# Mutating a minibinder against a Psychrobacter DUF7673 protein

The target is a DUF7673 family protein, or possibly one domain of it, from an unclassified Psychrobacter: MRNDIEHTVERKNGKTVLKVGEYNVSWSTADDADLEQEYIDEYLDMQRRELFYNSQSFIDEFNKHLETAILATRGGNSAAGTIADALLSLYNGNHYKANLSGWYNLDSTNRAALLFVLEHQTANNRKDIDLYLPQYQADFDRMKKERSSDD

The starting design was an 85-residue minibinder: SKRDERLRIVMLFVDAVQFLPLSQLEDAVDEFFALFFADEDDDDPLLRDDAKNAIESVISILEKAGRFEKAEELRKKARKYGLDV

A model of the two together, with the target as the first chain:
């Protein structure tokens, strides 16, 4: 369900001012009115994304899926390694690489958790993947040791 | 028009900041200023005000979203260009 955002637009003295709640954004009024409407629409979309990603319901759901994925990395099997590589690649893609073919062997719960984390971390990069749930920092430290390819 | 071109540059910058990692933010700000002031007097107070307003709008969104590290980095880079943000 999409949240509608109340706003006003005022054009005065060669400036366009968009007011969204407590925010004021302004620019020199463009000659192309459709261009200004495009910017207004894109700015409101940015605000809708921020409201969604800051909502408690999203935060709880993201953290639940991330927790599921982190706990799955404690296993001594290839699925645990596949998940760890994916999480670490979000942390530092220069050192750690996800193995996409290994995803075929994940059970449905772990695959769904990992897909949710991937979708939303790449769409909303608020912080490093190891910082959302600091109680699991030891798991990330362990994964970094185990998955290092210091060949 | 020049005003239309500059608004498109603002739109591209605002969009990019949402998705760029911190490590790439400096290059994005440098590119924004290079494009925004291309072929113009970069001391023009009206253009500098428009650039400031664009940067401040992004900083405000980031701070309200709790993205304080990205907002502070954006603030630092804008200050290198003489903007009081």
């Amino acid at each position: 369900m999409r949240n509608d955002i109340e706003h006003t637009v005022e054009r005065k003295n060669g400036k366009t001012v968009l007011k969204v709640g407590e925010y004021n954004v302004s620019w020199s009024t463009a000659d192309d009115a459709d261009l200004e409407q495009e910017y207004i629409d894109e700015y409101l979309d940015m605000q809708r994304r921020e409201l969604f990603y800051n909502s408690q319901s999203f935060i709880d759901e993201f953290n639940k899926h991330l927790e599921t994925a982190i706990l799955a990395t404690r296993g001594g099997n290839s699925a645990a390694g596949t998940i760890a590589d994916a999480l670490l690649s979000l942390y530092n893609g220069n050192h750690y690489k996800a193995n996409l073919s290994g995803w075929y062997n994940l059970d449905s719960t772990n695959r769904a958790a990992l897909l949710f984390v991937l979708e939303h971390q790449t769409a909303n990069n608020r912080k490093d993947i190891d910082l959302y749930l600091p109680q699991y920092q030891a798991d990330f430290d362990r994964m970094k040791k185990e998955r290092s390819s210091d060949d | 028009s020049k005003r239309d071109e500059r608004l498109r540059i603002v739109m591209l910058f605002v969009d990019a900041v949402q998705f760029l990692p911190l490590s790439q933010l400096e290059d994005a700000v440098d590119e924004f200023f290079a494009l925004f002031f291309a072929d113009e007097d970069d001391d023009d107070p009206l253009l500098r005000d428009d650039a400031k307003n664009a940067i401040e709008s992004v900083i405000s969104i980031l701070e309200k979203a709790g993205r304080f590290e990205k907002a502070e980095e954006l603030r630092k880079k804008a200050r290198k260009y003489g903007l009081d943000v």

The binder's first helix lay along a target helix bearing Leu35, Tyr39 and Met46, and began beside an acidic target loop containing Asp31 and Asp32. Its third helix met the target's strands at Lys15 and from Tyr23 to Ser28. All structures here were computed rather than measured, so every effect on binding is a prediction.

## Asp4→Ser

The binder's Asp4, early in helix 1, hydrogen-bonded to the backbone of the target's Asp31 and Asp32, despite sharing their charge, and packed against both and Leu35. With serine, computed binding went down sharply. Ser4 kept only a hydrogen bond to Asp31, and the binder's Arg3 lost its salt bridge to that residue. The backbone bonds probably outweighed the charge repulsion.

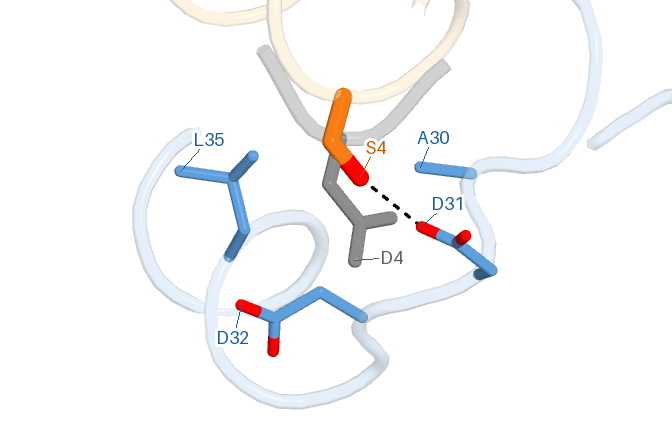
Asp4→Ser near the target's Asp31, Asp32 and Leu35, with the old side chain gray, the new one orange and target residues blue. Each close-up shows one of several predicted models, with close polar atoms joined by dashes; the discussion ignores those that don't recur across predictions.

## Asp15→Asn

Asp15, further along the binder's first helix, had no steady target contact. The asparagine version was a much poorer predicted binder. Asn15 packed against the target's Tyr39 and Met46, but the binder shifted and its Leu7 left the target's Leu35 and Glu36. The new packing apparently did not make up for that displacement.

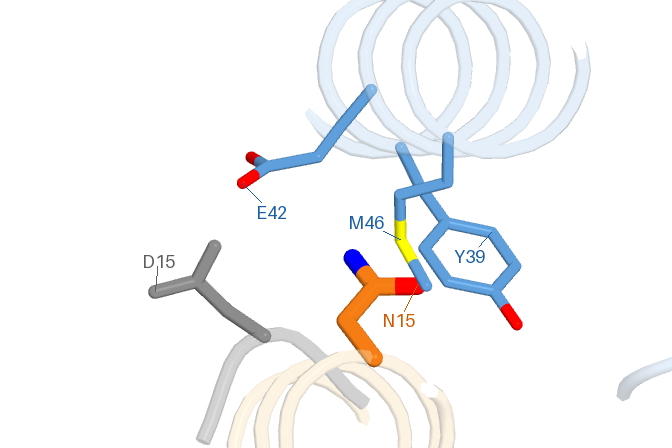
Asp15→Asn with the target's Tyr39, Glu42 and Met46.

## Lys70→Arg

Lys70, in the binder's fourth helix, also lacked a steady partner. Arginine made the modelled interaction weaker. It found no partner either, yet the binder moved, taking Leu7 away from the target's Leu35, Glu36 and Tyr39. The contacts do not explain why this conservative mutation moved it.

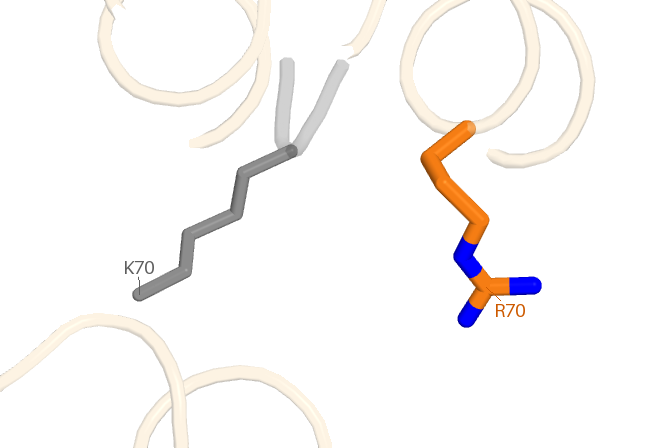
Lys70→Arg, with the old binder laid onto the new pose and no target residue close enough to draw.

## Arg8→Glu + Asp15→Asn + Lys64→Arg + Arg67→Gly

In the binder, Arg8 packed against the target's Leu35, Asp15 had no steady contact, Lys64 in helix 3 rested on Tyr23, and the loop residue Arg67 grazed Asn125. Computed binding went up, making this the best design so far.

Glu8 stayed on Leu35, Asn15 hydrogen-bonded to Glu42, and Arg64 kept Tyr23 while adding a hydrogen bond to Gln47. Gly67 only brushed Arg126 and Lys127. The binder's Gln18 and Phe19 also formed hydrogen bonds with the target's Asn125, which may have secured that end of the interface. No single mutation can be credited, and Asn15, harmful alone, shows how much context can matter.

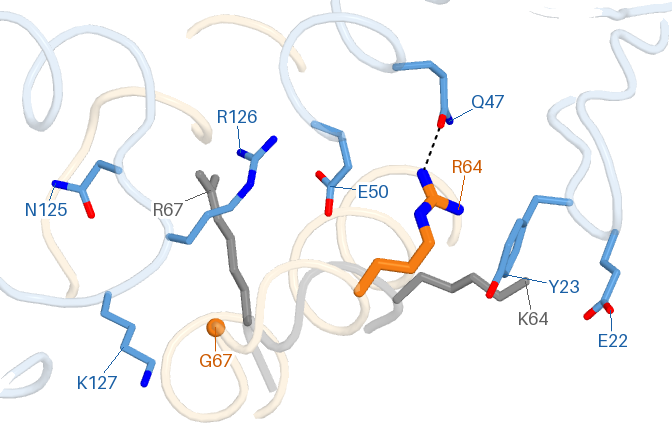
Lys64→Arg and Arg67→Gly with target residues including Tyr23, Gln47, Asn125 and Arg126.

## Ala65→Gly

Ala65, at the end of the binder's third helix, packed against the target's Arg126. The modelled interaction got stronger with glycine, which was carried forward. Gly65 made a backbone hydrogen bond to Arg126, although some contacts elsewhere were lost. Removing the methyl group may have let the helix end settle more comfortably against the arginine.

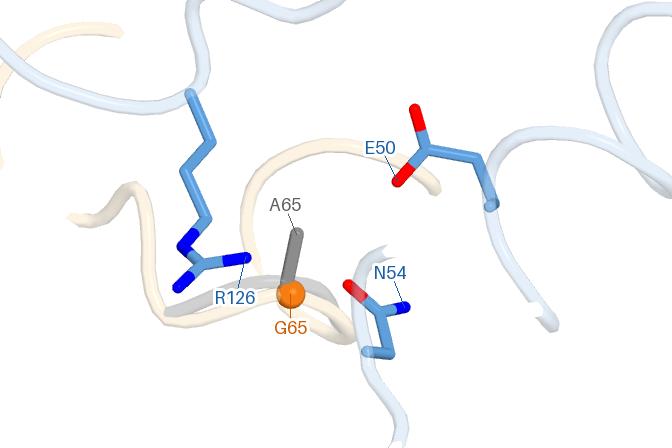
Ala65→Gly with the target's Glu50, Asn54 and Arg126.

## Arg3→Leu + Asp4→Phe + Arg64→Trp + Gly65→Asp

The binder's Arg3 formed a salt bridge with the target's Asp31, and Asp4 bonded to the backbone of the same loop. Arg64 now both packed against and hydrogen-bonded to Tyr23, while Gly65 bonded to Arg126. This design was a far poorer predicted binder and could not be placed reliably on the target. Leucine and phenylalanine cannot make the side-chain bonds that held the acidic loop, a plausible cause, though the other mutations may have contributed.

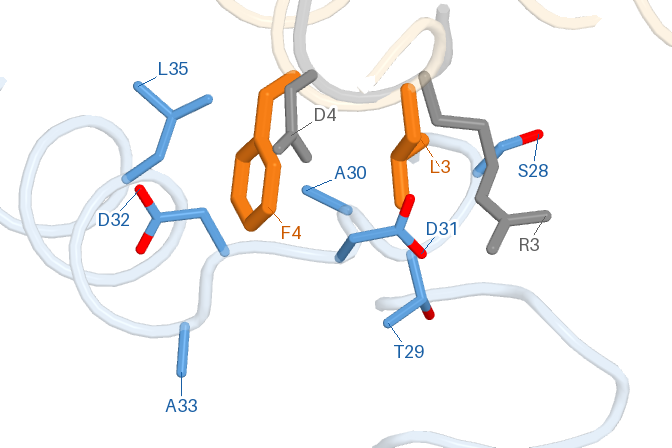
Arg3→Leu and Asp4→Phe, laid onto the earlier design's pose, near the target's Thr29, Asp31, Asp32 and Leu35.

## Met11→Asn

Met11, midway along the binder's first helix, packed against the target's Leu35, Glu38 and Tyr39. Asparagine sent computed binding steeply down, leaving no trustworthy model of the complex. A short polar side chain probably cannot cover the largely hydrophobic surface that methionine filled.

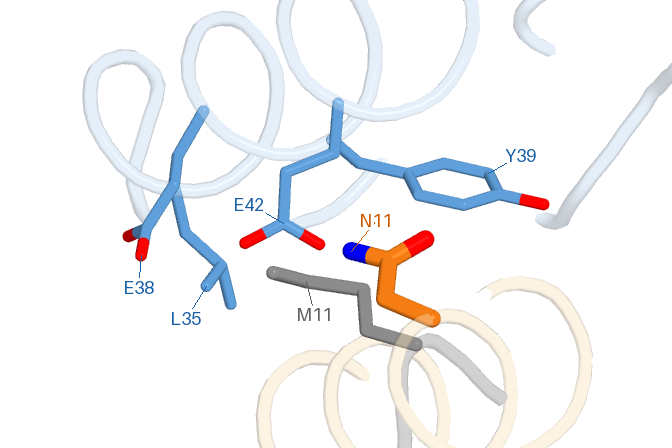
Met11→Asn, laid onto the earlier design's pose, with the target's Leu35, Glu38, Tyr39 and Glu42.

## Asp4→Pro

The binder's Asp4 still held the backbone of the target's Asp31 and Asp32. With proline, the modelled interaction got much weaker. Pro4 made no steady contact, and the binder's Ser1 and Glu8 lost Asp31 and Leu35, respectively. Like serine, proline removed the like charge but also the backbone bonds, again suggesting that those bonds anchor the helix.

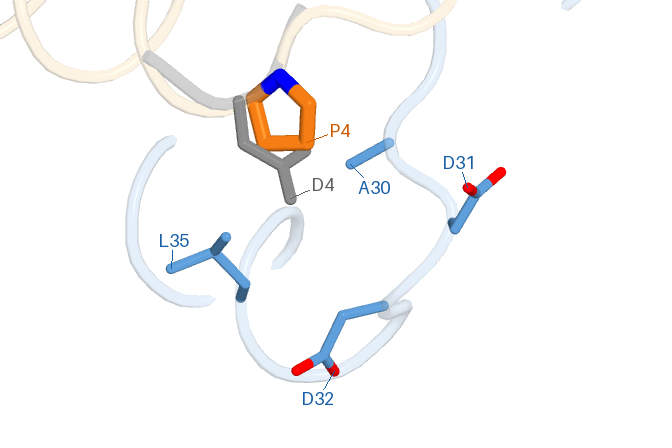
Asp4→Pro with the target's Ala30, Asp31, Asp32 and Leu35.

## Arg64→Lys

The binder's Arg64 lay against the target's Tyr23 and hydrogen-bonded to it. Returning to lysine left computed binding about the same, so arginine stayed. Lys64 also packed against Tyr23 and formed a salt bridge with Glu22. Either long, positive side chain seems able to lie on the ring while reaching a polar partner.

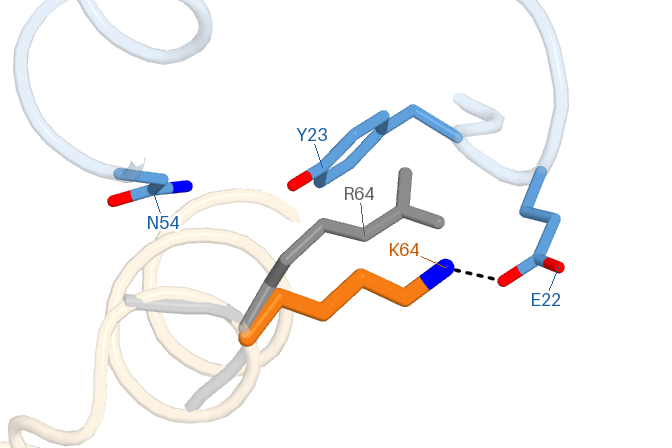
Arg64→Lys with the target's Glu22, Tyr23 and Asn54.

## Leu7→Arg + Leu22→Asn + Arg64→Tyr + Gly66→Ala

The binder's Leu7 nestled among the target's Trp27, Leu35, Glu36 and Tyr39. Leu22, in helix 2, made a backbone hydrogen bond to Asp128, Arg64 lay on Tyr23, and the loop residue Gly66 brushed Lys127. The result was a much poorer predicted binder, with no dependable placement. Putting a charge into Leu7's mostly hydrophobic pocket is the likeliest cause, but it was not tested alone.

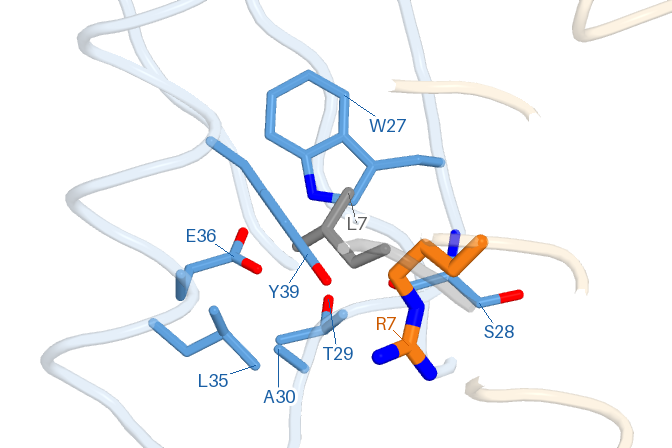
Leu7→Arg among target residues including Trp27, Leu35, Glu36 and Tyr39.

## Met11→Pro + Phe19→Ile + Ser23→Leu + Glu69→Met

The binder's Met11 covered the target's Leu35, Glu38 and Tyr39, and Phe19 packed against Ala123. Ser23 in helix 2 just reached Tyr91 and Asn92, while Glu69 in helix 4 rested on Leu131. Computed binding went far down, and the binder's position became uncertain. Proline would both remove methionine's packing and disturb the helix, though its share of the loss is unknown.

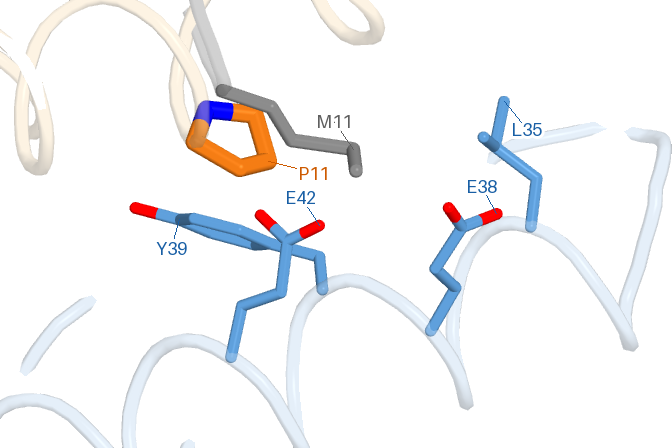
Met11→Pro, laid onto the earlier design's pose, with the target's Leu35, Glu38, Tyr39 and Glu42.

## Ile61→Phe

Ile61, in the binder's third helix, packed against the target's Tyr43, Met46 and Glu50. Phenylalanine gave a better predicted binder, which became the best design so far. Phe61 touched Met46 and Arg126, and its broad ring may bridge the target's helix and loop better than isoleucine could. The binder's Phe19 regained a hydrogen bond to Asn125, and Ser23 engaged Tyr91 and Asn92, although Gly65 lost its bond to Arg126.

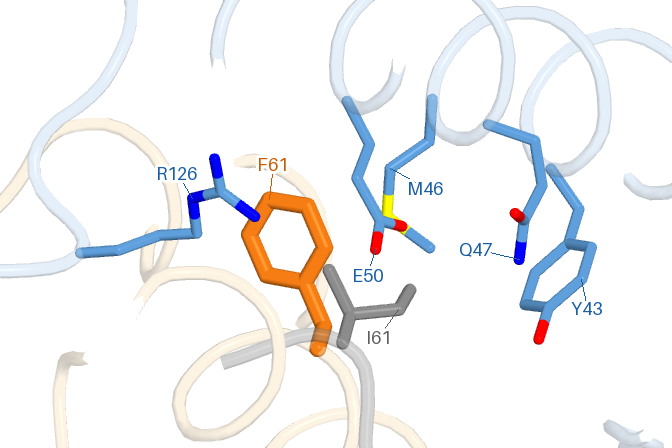
Ile61→Phe with target residues including Tyr43, Met46, Glu50 and Arg126.

## Asp4→Asn + Asn15→Gln + Val17→Ile + Asp50→Pro

The binder's Asp4 held the acidic loop, while Asn15 and Val17 lightly touched the target's Glu42 and Asn125, respectively. Asp50, in helix 3, formed a salt bridge with Lys15, hydrogen-bonded to Ser28 and packed against Trp27. The modelled interaction became far weaker, with no convincing arrangement of the two proteins. Proline cannot reproduce Asp50's polar bonds, and asparagine may hold the loop less well than aspartate, but their effects cannot be separated.

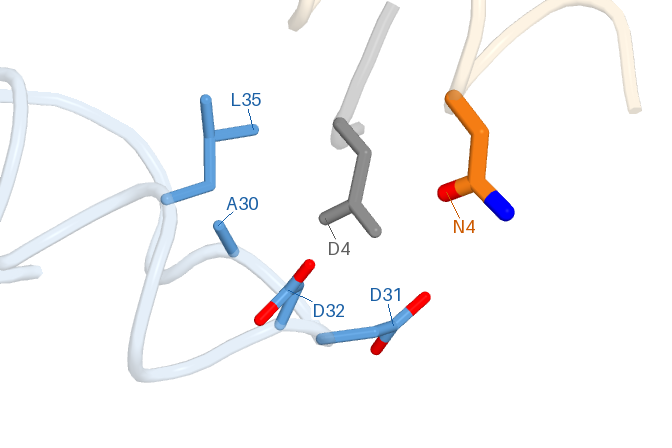
Asp4→Asn, laid onto the earlier design's pose, with the target's Ala30, Asp31, Asp32 and Leu35.

## Leu20→Met

Leu20, in the loop after the binder's first helix, only grazed the target's Asn125. Computed binding was essentially unchanged with methionine, and leucine was kept. Met20 made similarly faint contact, though neighboring Phe19 lost its bond to Asn125. This position probably lies too far toward the edge for a similar side chain to matter.

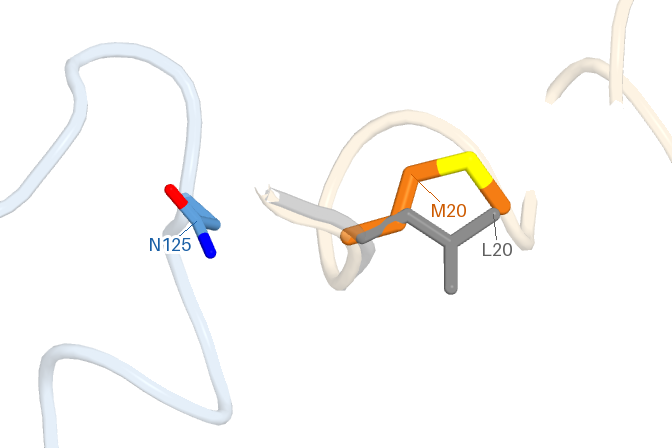
Leu20→Met beside the target's Asn125.

## Lys70→Leu

By now, the binder's Lys70 hydrogen-bonded to the backbone of the target's Asn125. Leucine made a much poorer predicted binder. It had no steady contact, and the binder's Gln18 and Phe19 lost their bonds to Asn125 too. Lysine's amino group may help hold this loop, although that would not explain the earlier result with arginine, when the bond was absent.

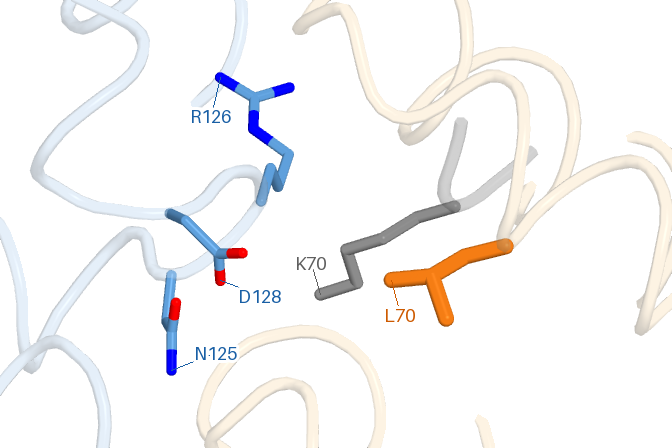
Lys70→Leu with the target's Asn125, Arg126 and Asp128.

## Asp49→Tyr

Asp49, in the binder's third helix, formed a salt bridge with the target's Lys15. Computed binding dropped heavily with tyrosine, and the complex could not be modelled with confidence. A bulky, uncharged ring cannot replace that charge pair, which likely helps position the helix on the strands.

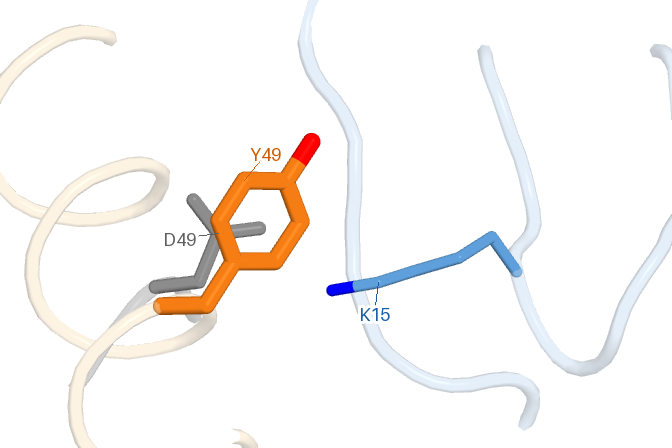
Asp49→Tyr, laid onto the earlier design's pose, beside the target's Lys15.

## The final design

The best design overall carried Arg8→Glu + Asp15→Asn + Ile61→Phe + Lys64→Arg + Ala65→Gly + Arg67→Gly. It was a far better predicted binder than the start, with a confidently modelled interface.

Its sequence: SKRDERLEIVMLFVNAVQFLPLSQLEDAVDEFFALFFADEDDDDPLLRDDAKNAIESVISFLERGGGFEKAEELRKKARKYGLDV

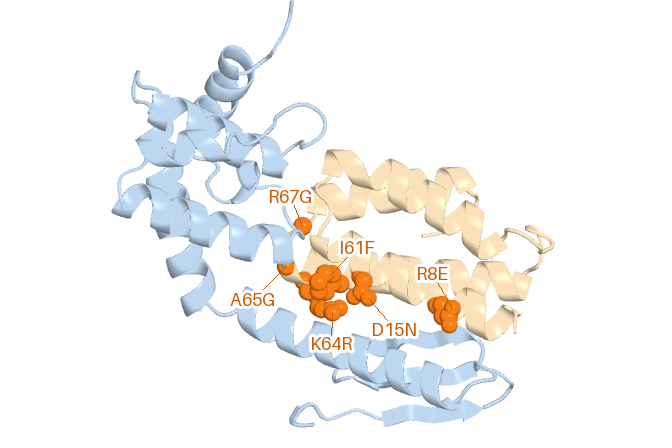
The whole final complex, with the target pale blue, the binder pale orange and side chains that differ from the start as orange spheres.

## What this target wants from a binder

Along the binder's first helix, the predictions favor Asp4 bonded to the backbone of the target's acidic loop, with Arg3 pairing with Asp31. They also favor hydrophobic side chains on the target's Leu35 and Tyr39, clearly for Met11 and more tentatively for Leu7.

On the third helix, they favor a negative Asp49, and probably Asp50, facing the target's Lys15. Phenylalanine suits position 61 between Met46 and Arg126, either arginine or lysine suits position 64 against Tyr23, and glycine is preferred to alanine at 65. Hydrogen bonds to the target's Asn125 from the binder's Gln18, Phe19 and Lys70 also appear worth preserving.

The predictions argue against trading Asp4's backbone bonds for charge relief, putting a short polar residue at 11, or replacing Asp49 with tyrosine or Lys70 with leucine or arginine. Every design that introduced a helical proline also fared much worse in the models.